Tuning an antibody Fv against a Streptomyces sortase

Target, a Streptomyces LPXTG-site transpeptidase (sortase) family protein: MSLRHLDRLRPGDRLVLATREATYTYVVDQVLPRTSARDGGVLKPVPRSDVRAGYGYRTAGYYLTLTTCTPAYTSTYRLVVWGKLRSTTPR

Starting Fv: VH: QVQLVQSGAEVKKPGSSVKVSCKASGYTITDDAMHWVRQAPGQGLEWIGYIHPKKDIIEYNQKFKDKATITADESTNTAYMELSSLRSEDTAVYYCARNNVFDDYWGQGTLVTVSS VL: DIQMTQSPSTLSASVGDRVTITCSASSSIYPVHWYQQKPGKAPKLLIYTTDDLESGVPARFSGSGSGTEFTLTISSLQPDDFATYYCHQMSEDPYTFGQGTKVEVK

Computed backbone of the complex, before any changes:
């Protein structure tokens, strides 16, 4: 997936990860349009922004984090998308 | 262009309540969190809580959860904080702030004086 | 709660001095933000995420640190820099500020 298209994801969009063991379906739950590249909290297992109050989570769960890291975006800012696990289908 | 204008100073008796307003212009208050911070005379800054109206989130510093009630009125683009059961140690300047790393705007502060 | 302890609490300095303010956190955190406040005014963000200058902040200001120890440095103090400085964290509830460091004229 091109990181330049990450900005098109919206809450409710599906993200499907197929592995050898299973297919994981995540649903986009939150979009943080802009934060600091040094906002490390967005990448934790229970993700929570250290910079933008109200973005992230406070409870354990199965989260997918997508973030920009390409030259199309400045090193000062990041877009973050979080998905919640909706289903797991064994293969 | 972004401006946060707070209500005027208040003098209150112990045991009473006060409601401080914070009117935003230049942006819509649903777009980001609005924080409340207090500063007692000659003292440092203390975070009270925030509201994110679009996300329907209100978070409090545990110290203030029985003291402060934070609300927002989207139709008037105004945030509010009500302080209850006022005591003399609640005397402080109270600030509203849109303080993320990219949109650091503060109201001018509202002095609340609690005296008998 | 994360306690943020600044040192010194008050610092007397002259124009042109190099000023260093430290901020110690009670447990490991990252990042830290720095605010400037002048009497009768609201705080103003100077440095976000430890070492990034806010727009319009002069280059004489810098920040660094990791873990529990963070610093704010003013390389050559100017008359406009006499103020109180606060470090701040938003990584753990409740959000906390340091107690402040007042930089005053010698």

The site is mostly loop, centred on target residues Arg48 to Arg58 and flanked by Asp29 to Arg38 and by Tyr77. Numbering is sequential along each chain. Antibody residues are marked VH or VL, and all others belong to the target. Nothing here has been assayed: structures and binding effects alike are a model's predictions. Each mutant is compared with the parent sequence, meaning the best design so far.

Does VH E59F confer improved recognition of the target?

Result: Yes, predicted recognition improves. In CDR-H2, VH Glu59 forms a salt bridge with target Arg58, whereas phenylalanine lies against that side chain. Aromatic rings pair well with arginine, which may repay the lost charge pair. VL Ser91 also gains a backbone hydrogen bond to Arg48. This mutant becomes the parent sequence.

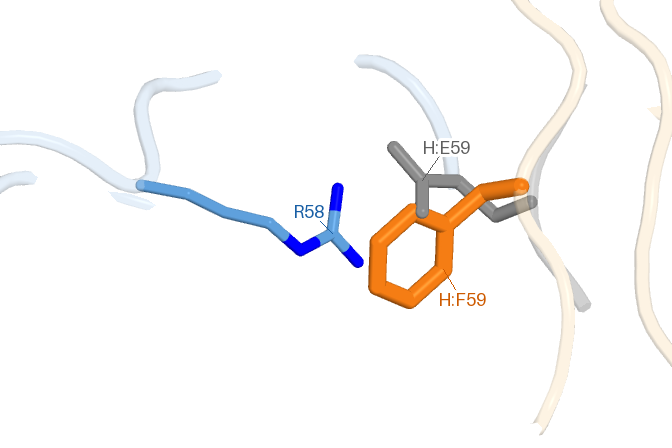
VH E59F beside target Arg58, with the old side chain gray, the new one orange and the target blue. In every panel, a dashed line is a polar contact in that particular model; only those that persist from model to model count as bonds in the text.

What is the binding outcome of VL T49Q?

Result: A predicted reduction, so the change is dropped. VL Thr49 in CDR-L2 hydrogen-bonds to target Ser36 and touches Arg38. Glutamine bonds to the Arg38 backbone instead and reaches Val51, while VL Met90 loses its contact with Val51. The longer side chain may crowd this spot.

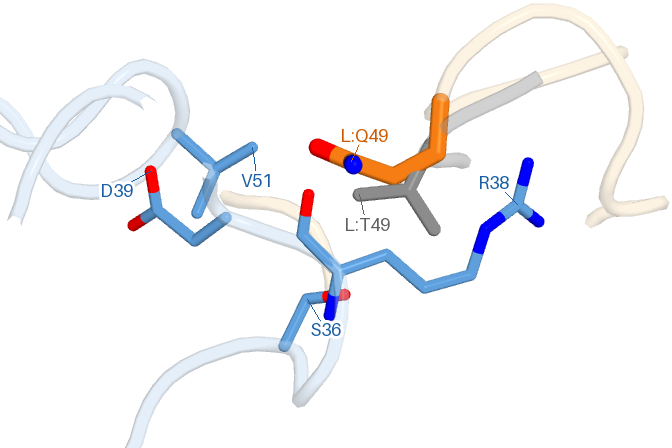
VL T49Q with target Ser36, Arg38, Asp39 and Val51.

Does the mutant with VH H35V, VH Y50Q and VL D52Y outperform the parent sequence?

Result: No, it is predicted to underperform badly and is discarded. In the parent sequence, VH Tyr50 covers target Ala53 and Gly54 and hydrogen-bonds to Arg58 and the Gly54 backbone; the other two residues only graze the target. The mutant cannot be placed reliably, and no single change can be blamed.

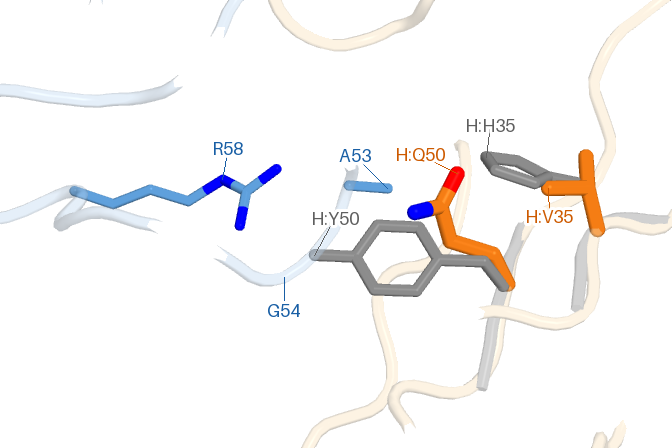
VH Y50Q and H35V, overlaid on the earlier pose, with target Ala53, Gly54 and Arg58.

Is VH F102V a gain-of-affinity change?

Result: No, predicted affinity is about the same, and VH Phe102 stays. At this CDR-H3 position, valine meets target Arg34 and Tyr77 just as phenylalanine does. A smaller hydrophobic group seems sufficient.

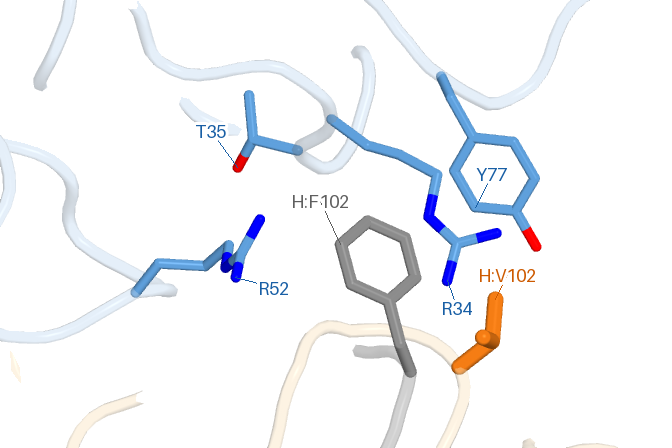
VH F102V with target Arg34, Thr35, Arg52 and Tyr77.

Is the VH D32G mutant predicted to bind more strongly?

Result: No, it appears to bind far more weakly and is set aside. VH Asp32 in CDR-H1 forms a salt bridge with target Arg52. Glycine removes the carboxylate and no dependable pose emerges, suggesting that this charge pair anchors the complex.

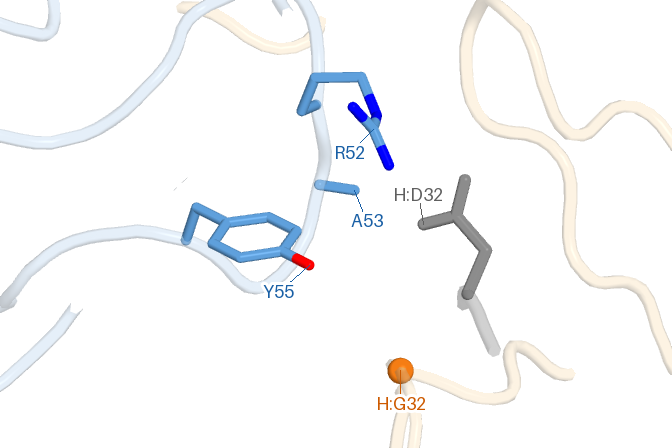
VH D32G with target Arg52, Ala53 and Tyr55.

Is binding enhanced by combining VH N99G, VH F102Y and VL S91L?

Result: No, predicted binding is greatly diminished, and none is kept. Beforehand, VH Asn99 brushes target Val51, VH Phe102 meets Arg34 and Tyr77, and VL Ser91 hydrogen-bonds to Asp50 and Arg48. The mutant's placement is too uncertain to show what replaces these contacts.

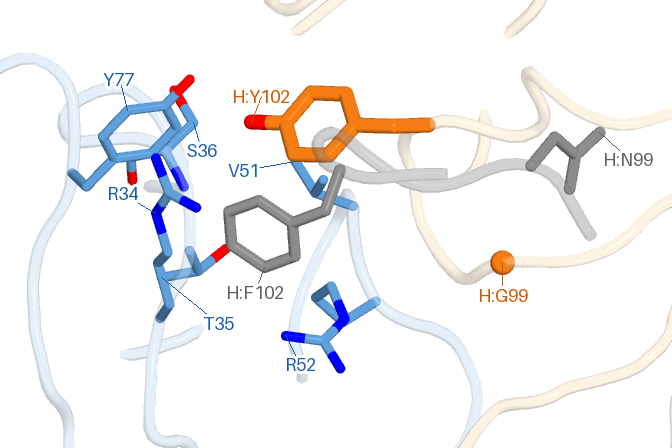
VH F102Y and N99G, overlaid on the earlier pose, with target Arg34 to Ser36, Val51, Arg52 and Tyr77.

Does VH K55Y confer improved recognition?

Result: Yes, modelled recognition improves. VH Lys55 in CDR-H2 rests against target Gly54 and Tyr55. The new tyrosine lies against target Gln30 and Tyr55 and hydrogen-bonds to the Val31 backbone, so both its ring and its hydroxyl probably help. VH Asp31 and Asp32 gain hydrogen bonds to target Tyr55, although VH Tyr50 loses its bond to Gly54. The change joins the parent sequence.

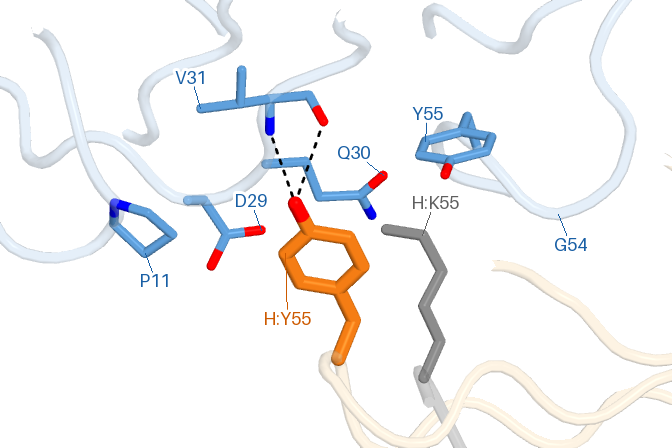
VH K55Y with target Pro11, Asp29 to Val31, Gly54 and Tyr55.

What is the binding outcome of VH V101Q with VL T49I and VL D51Y?

Result: A computed reduction; the parent sequence stands. VH Gln101 adds target Thr35 and Ser36 to valine's contact with Val51. However, VL Ile49 loses threonine's contacts with Ser36 and Arg38, and VL Tyr51 gives up aspartate's salt bridge to Arg38. A looser hold on Arg38 is a plausible cause, though the changes are not separated.

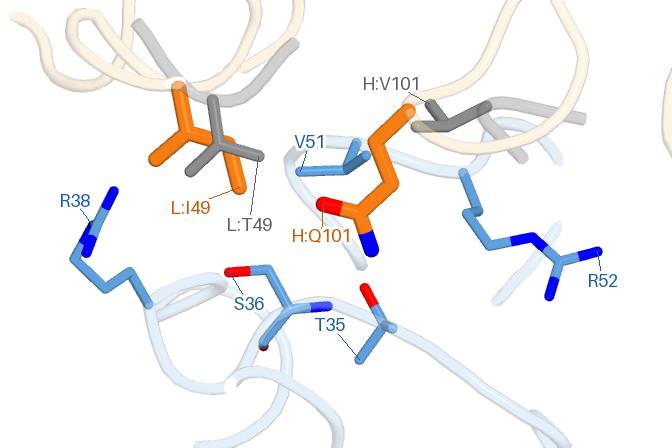
VL T49I and VH V101Q with target Thr35, Ser36, Arg38, Val51 and Arg52.

Does the VL S91L mutant outperform the parent sequence?

Result: No, it underperforms by a wide predicted margin and is dropped. Leucine at this CDR-L3 position keeps the backbone hydrogen bond to target Arg48 but loses serine's bond to Asp50, with nothing in its place. It may fit poorly beside Asp50, and could account for the earlier setback with VH N99G and F102Y.

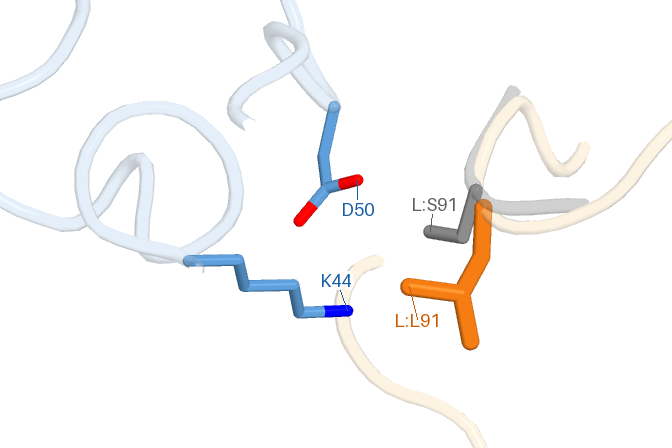
VL S91L with target Lys44 and Asp50.

Is VH Y50L with VH V101P and VL Y30F a gain-of-affinity combination?

Result: Yes, predicted affinity improves, and all three enter the parent sequence. VH Leu50 gives up tyrosine's contacts with target Arg58 and covers Ala53 and Gly54, small residues suited to a nonpolar partner. VH Pro101 meets Arg52 where valine meets Val51, and may stiffen CDR-H3. VL Phe30 loses tyrosine's hydrogen bond to Arg38. The credit belongs to the set as a whole.

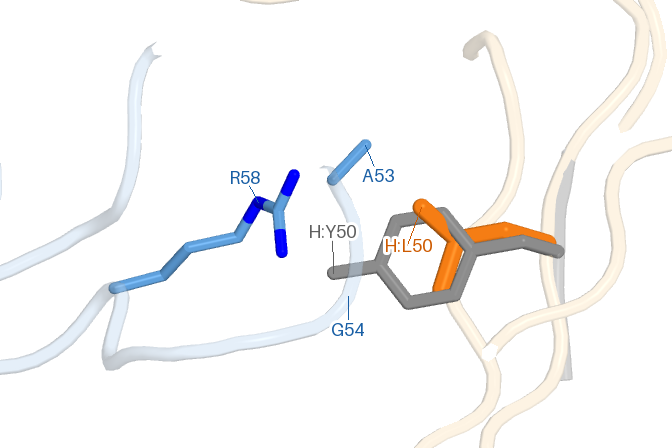
VH Y50L with target Ala53, Gly54 and Arg58.

Is the mutant with VH H35Y, VH Y55I and VL D93Y predicted to bind more strongly?

Result: No, it appears far weaker, has no trustworthy pose and is discarded. The changes remove the VH Tyr55 hydroxyl that reaches target Val31 and the VL Asp93 charge that pairs with Arg48 and Arg58. They also enlarge VH His35, which skims Ala53. Any of these could contribute.

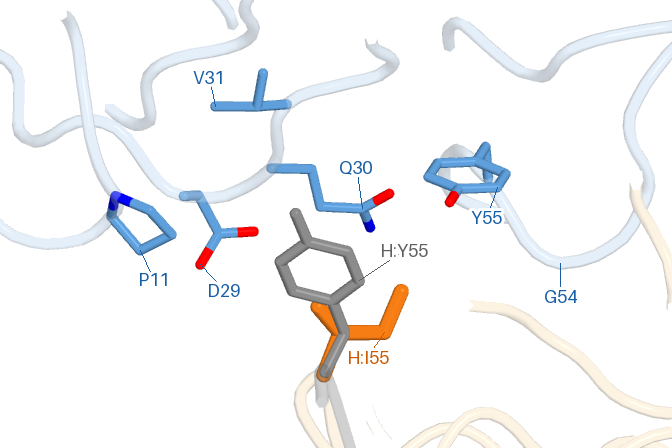
VH Y55I, overlaid on the earlier pose, with target Pro11, Asp29 to Val31, Gly54 and Tyr55.

Is binding enhanced by VL P31Q?

Result: No, modelled binding is diminished, so VL Pro31 stays. In CDR-L1, proline rests against target Asp50, while glutamine hydrogen-bonds to the Arg38 backbone. VL Phe30 picks up Gly40, Gly41 and Lys44, and VL Thr49 loses its close fit with Arg38. Proline may help by holding the loop's shape.

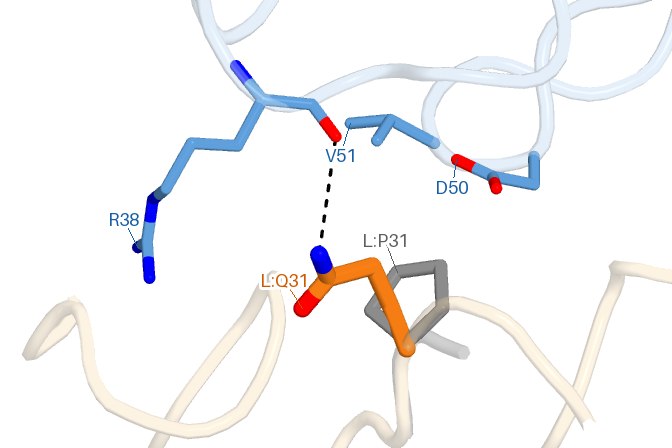
VL P31Q with target Arg38, Asp50 and Val51.

Does VH Y55L confer improved recognition?

Result: No, predicted recognition worsens sharply, and the change is dropped. Leucine still touches target Gln30 and Tyr55 but cannot hydrogen-bond to the Val31 backbone, and VH Asp31 loses its bond to target Tyr55. Hydrophobic contact alone seems inadequate here.

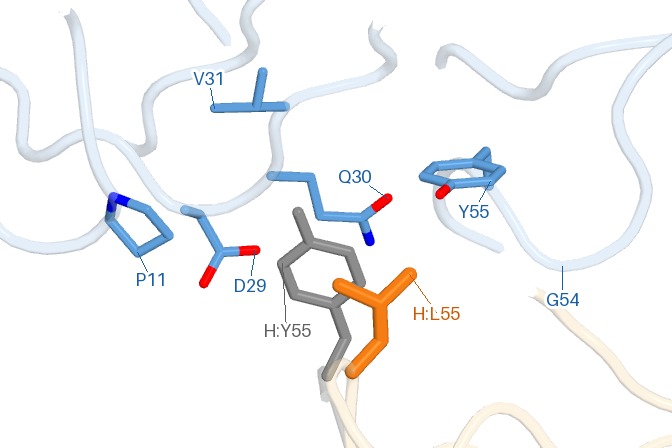
VH Y55L with target Pro11, Asp29 to Val31, Gly54 and Tyr55.

What is the binding outcome of VL Y48R?

Result: A predicted reduction, and the change is not kept. The framework residue VL Tyr48 only grazes target Tyr77, and arginine finds no lasting partner. VH Phe102 loses contact with Thr35, and VL Thr49 fits less closely against Arg38, so tyrosine may support its neighbours.

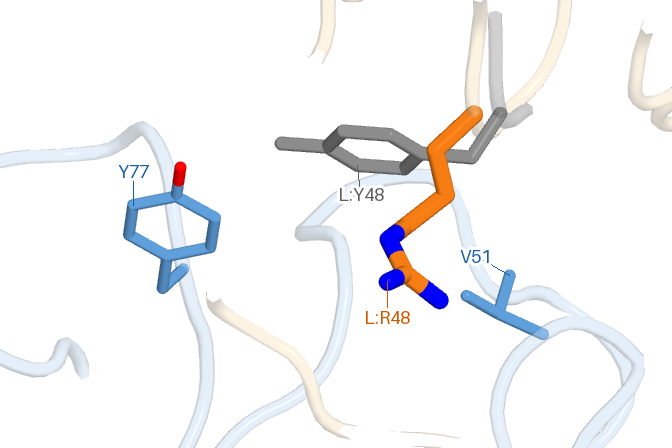
VL Y48R with target Val51 and Tyr77.

Does the VH D32W mutant outperform the parent sequence?

Result: No, it is computed to underperform greatly and is set aside. Tryptophan lies against target Arg52 but forfeits aspartate's salt bridge and its hydrogen bond to target Tyr55. Together with the glycine mutant, this points to a need for the carboxylate that bulk does not meet.

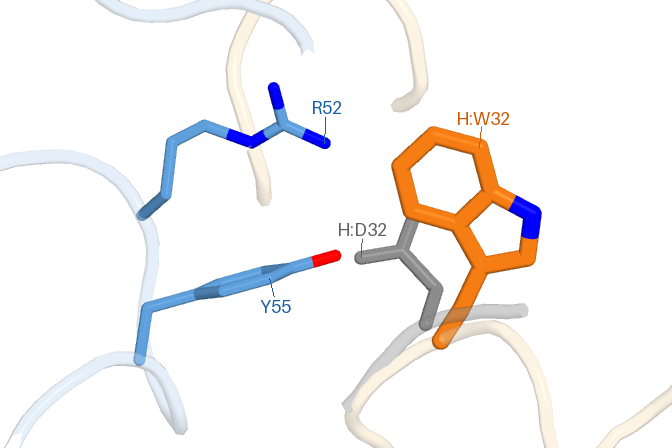
VH D32W with target Arg52 and Tyr55.

Is VH Y55G a gain-of-affinity change?

Result: No, it greatly reduces predicted affinity, and VH Tyr55 stays. Glycine keeps none of tyrosine's contacts with target Gln30, Val31 or Tyr55. Nearby, VH His52 lets go of target Tyr55 and bonds to the Gly54 backbone, suggesting that the ring also helps position CDR-H2.

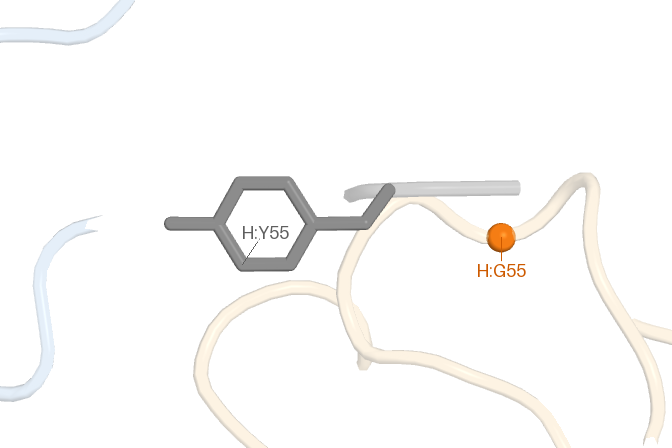
VH Y55G, with the old binder overlaid on the new pose and no target residue near enough to draw.

Is the VL S91I mutant predicted to bind more strongly?

Result: No, it appears comparable, and VL Ser91 stays. Isoleucine keeps the backbone bond to target Arg48 and replaces serine's hydrogen bond to Asp50 with close packing. That bond therefore seems dispensable. Leucine, which makes neither contact with Asp50, may have suffered from its shape, though the parent sequence also differs between the two comparisons.

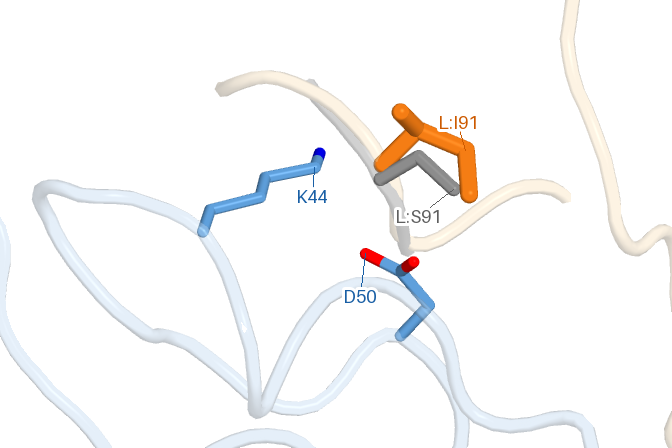
VL S91I with target Lys44 and Asp50.

Is binding enhanced by VL D93W?

Result: No, predicted binding is greatly diminished, and the change is dropped. VL Asp93 in CDR-L3 forms salt bridges with target Arg48 and Arg58. Tryptophan touches both but cannot balance their charge, the likely cause of the loss. VL Tyr95 also loses its hydrogen bond to Arg58.

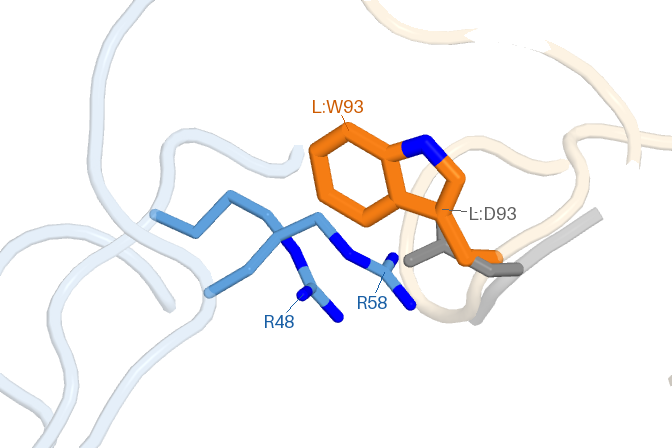
VL D93W with target Arg48 and Arg58.

The best design carries VH Y50L, K55Y, E59F and V101P with VL Y30F. It has a confidently modelled interface and is predicted to bind far better than the starting Fv.

Final Fv: VH: QVQLVQSGAEVKKPGSSVKVSCKASGYTITDDAMHWVRQAPGQGLEWIGLIHPKYDIIFYNQKFKDKATITADESTNTAYMELSSLRSEDTAVYYCARNNPFDDYWGQGTLVTVSS VL: DIQMTQSPSTLSASVGDRVTITCSASSSIFPVHWYQQKPGKAPKLLIYTTDDLESGVPARFSGSGSGTEFTLTISSLQPDDFATYYCHQMSEDPYTFGQGTKVEVK

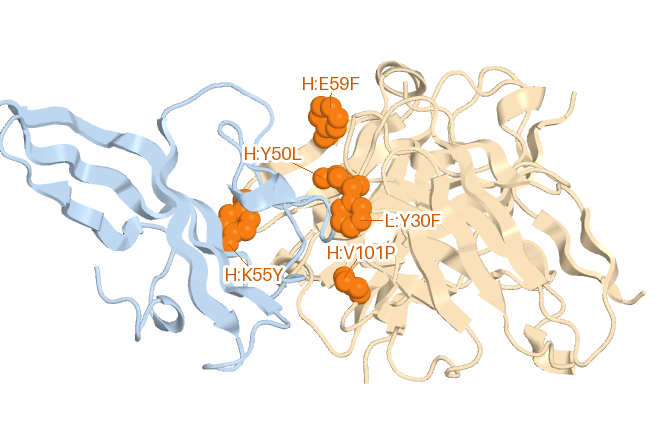
The final complex, with the target pale blue, the binder pale orange and side chains that differ from the start as orange spheres.

Against this arginine-rich site, the predictions favor aspartate at VH 32 for target Arg52 and at VL 93 for Arg48 and Arg58. VL Asp51 and Asp52 pair with Arg38, though neither is changed alone. Not every arginine contact needs an acid: VH 59 does better with phenylalanine against Arg58. VH 55 favors tyrosine, with its ring against target Gln30 and Tyr55 and its hydroxyl reaching the Val31 backbone.

VH Leu50 over target Ala53 and Gly54, VH Pro101 and VL Phe30 are favored as a group. VH 102 accepts phenylalanine or valine, and VL 91 serine or isoleucine. The predictions argue against trading VH Asp32 or VL Asp93 for a large ring, shrinking VH Asp32 or Tyr55, placing leucine at VL 91, glutamine at VL 31 or 49, or arginine at VL 48.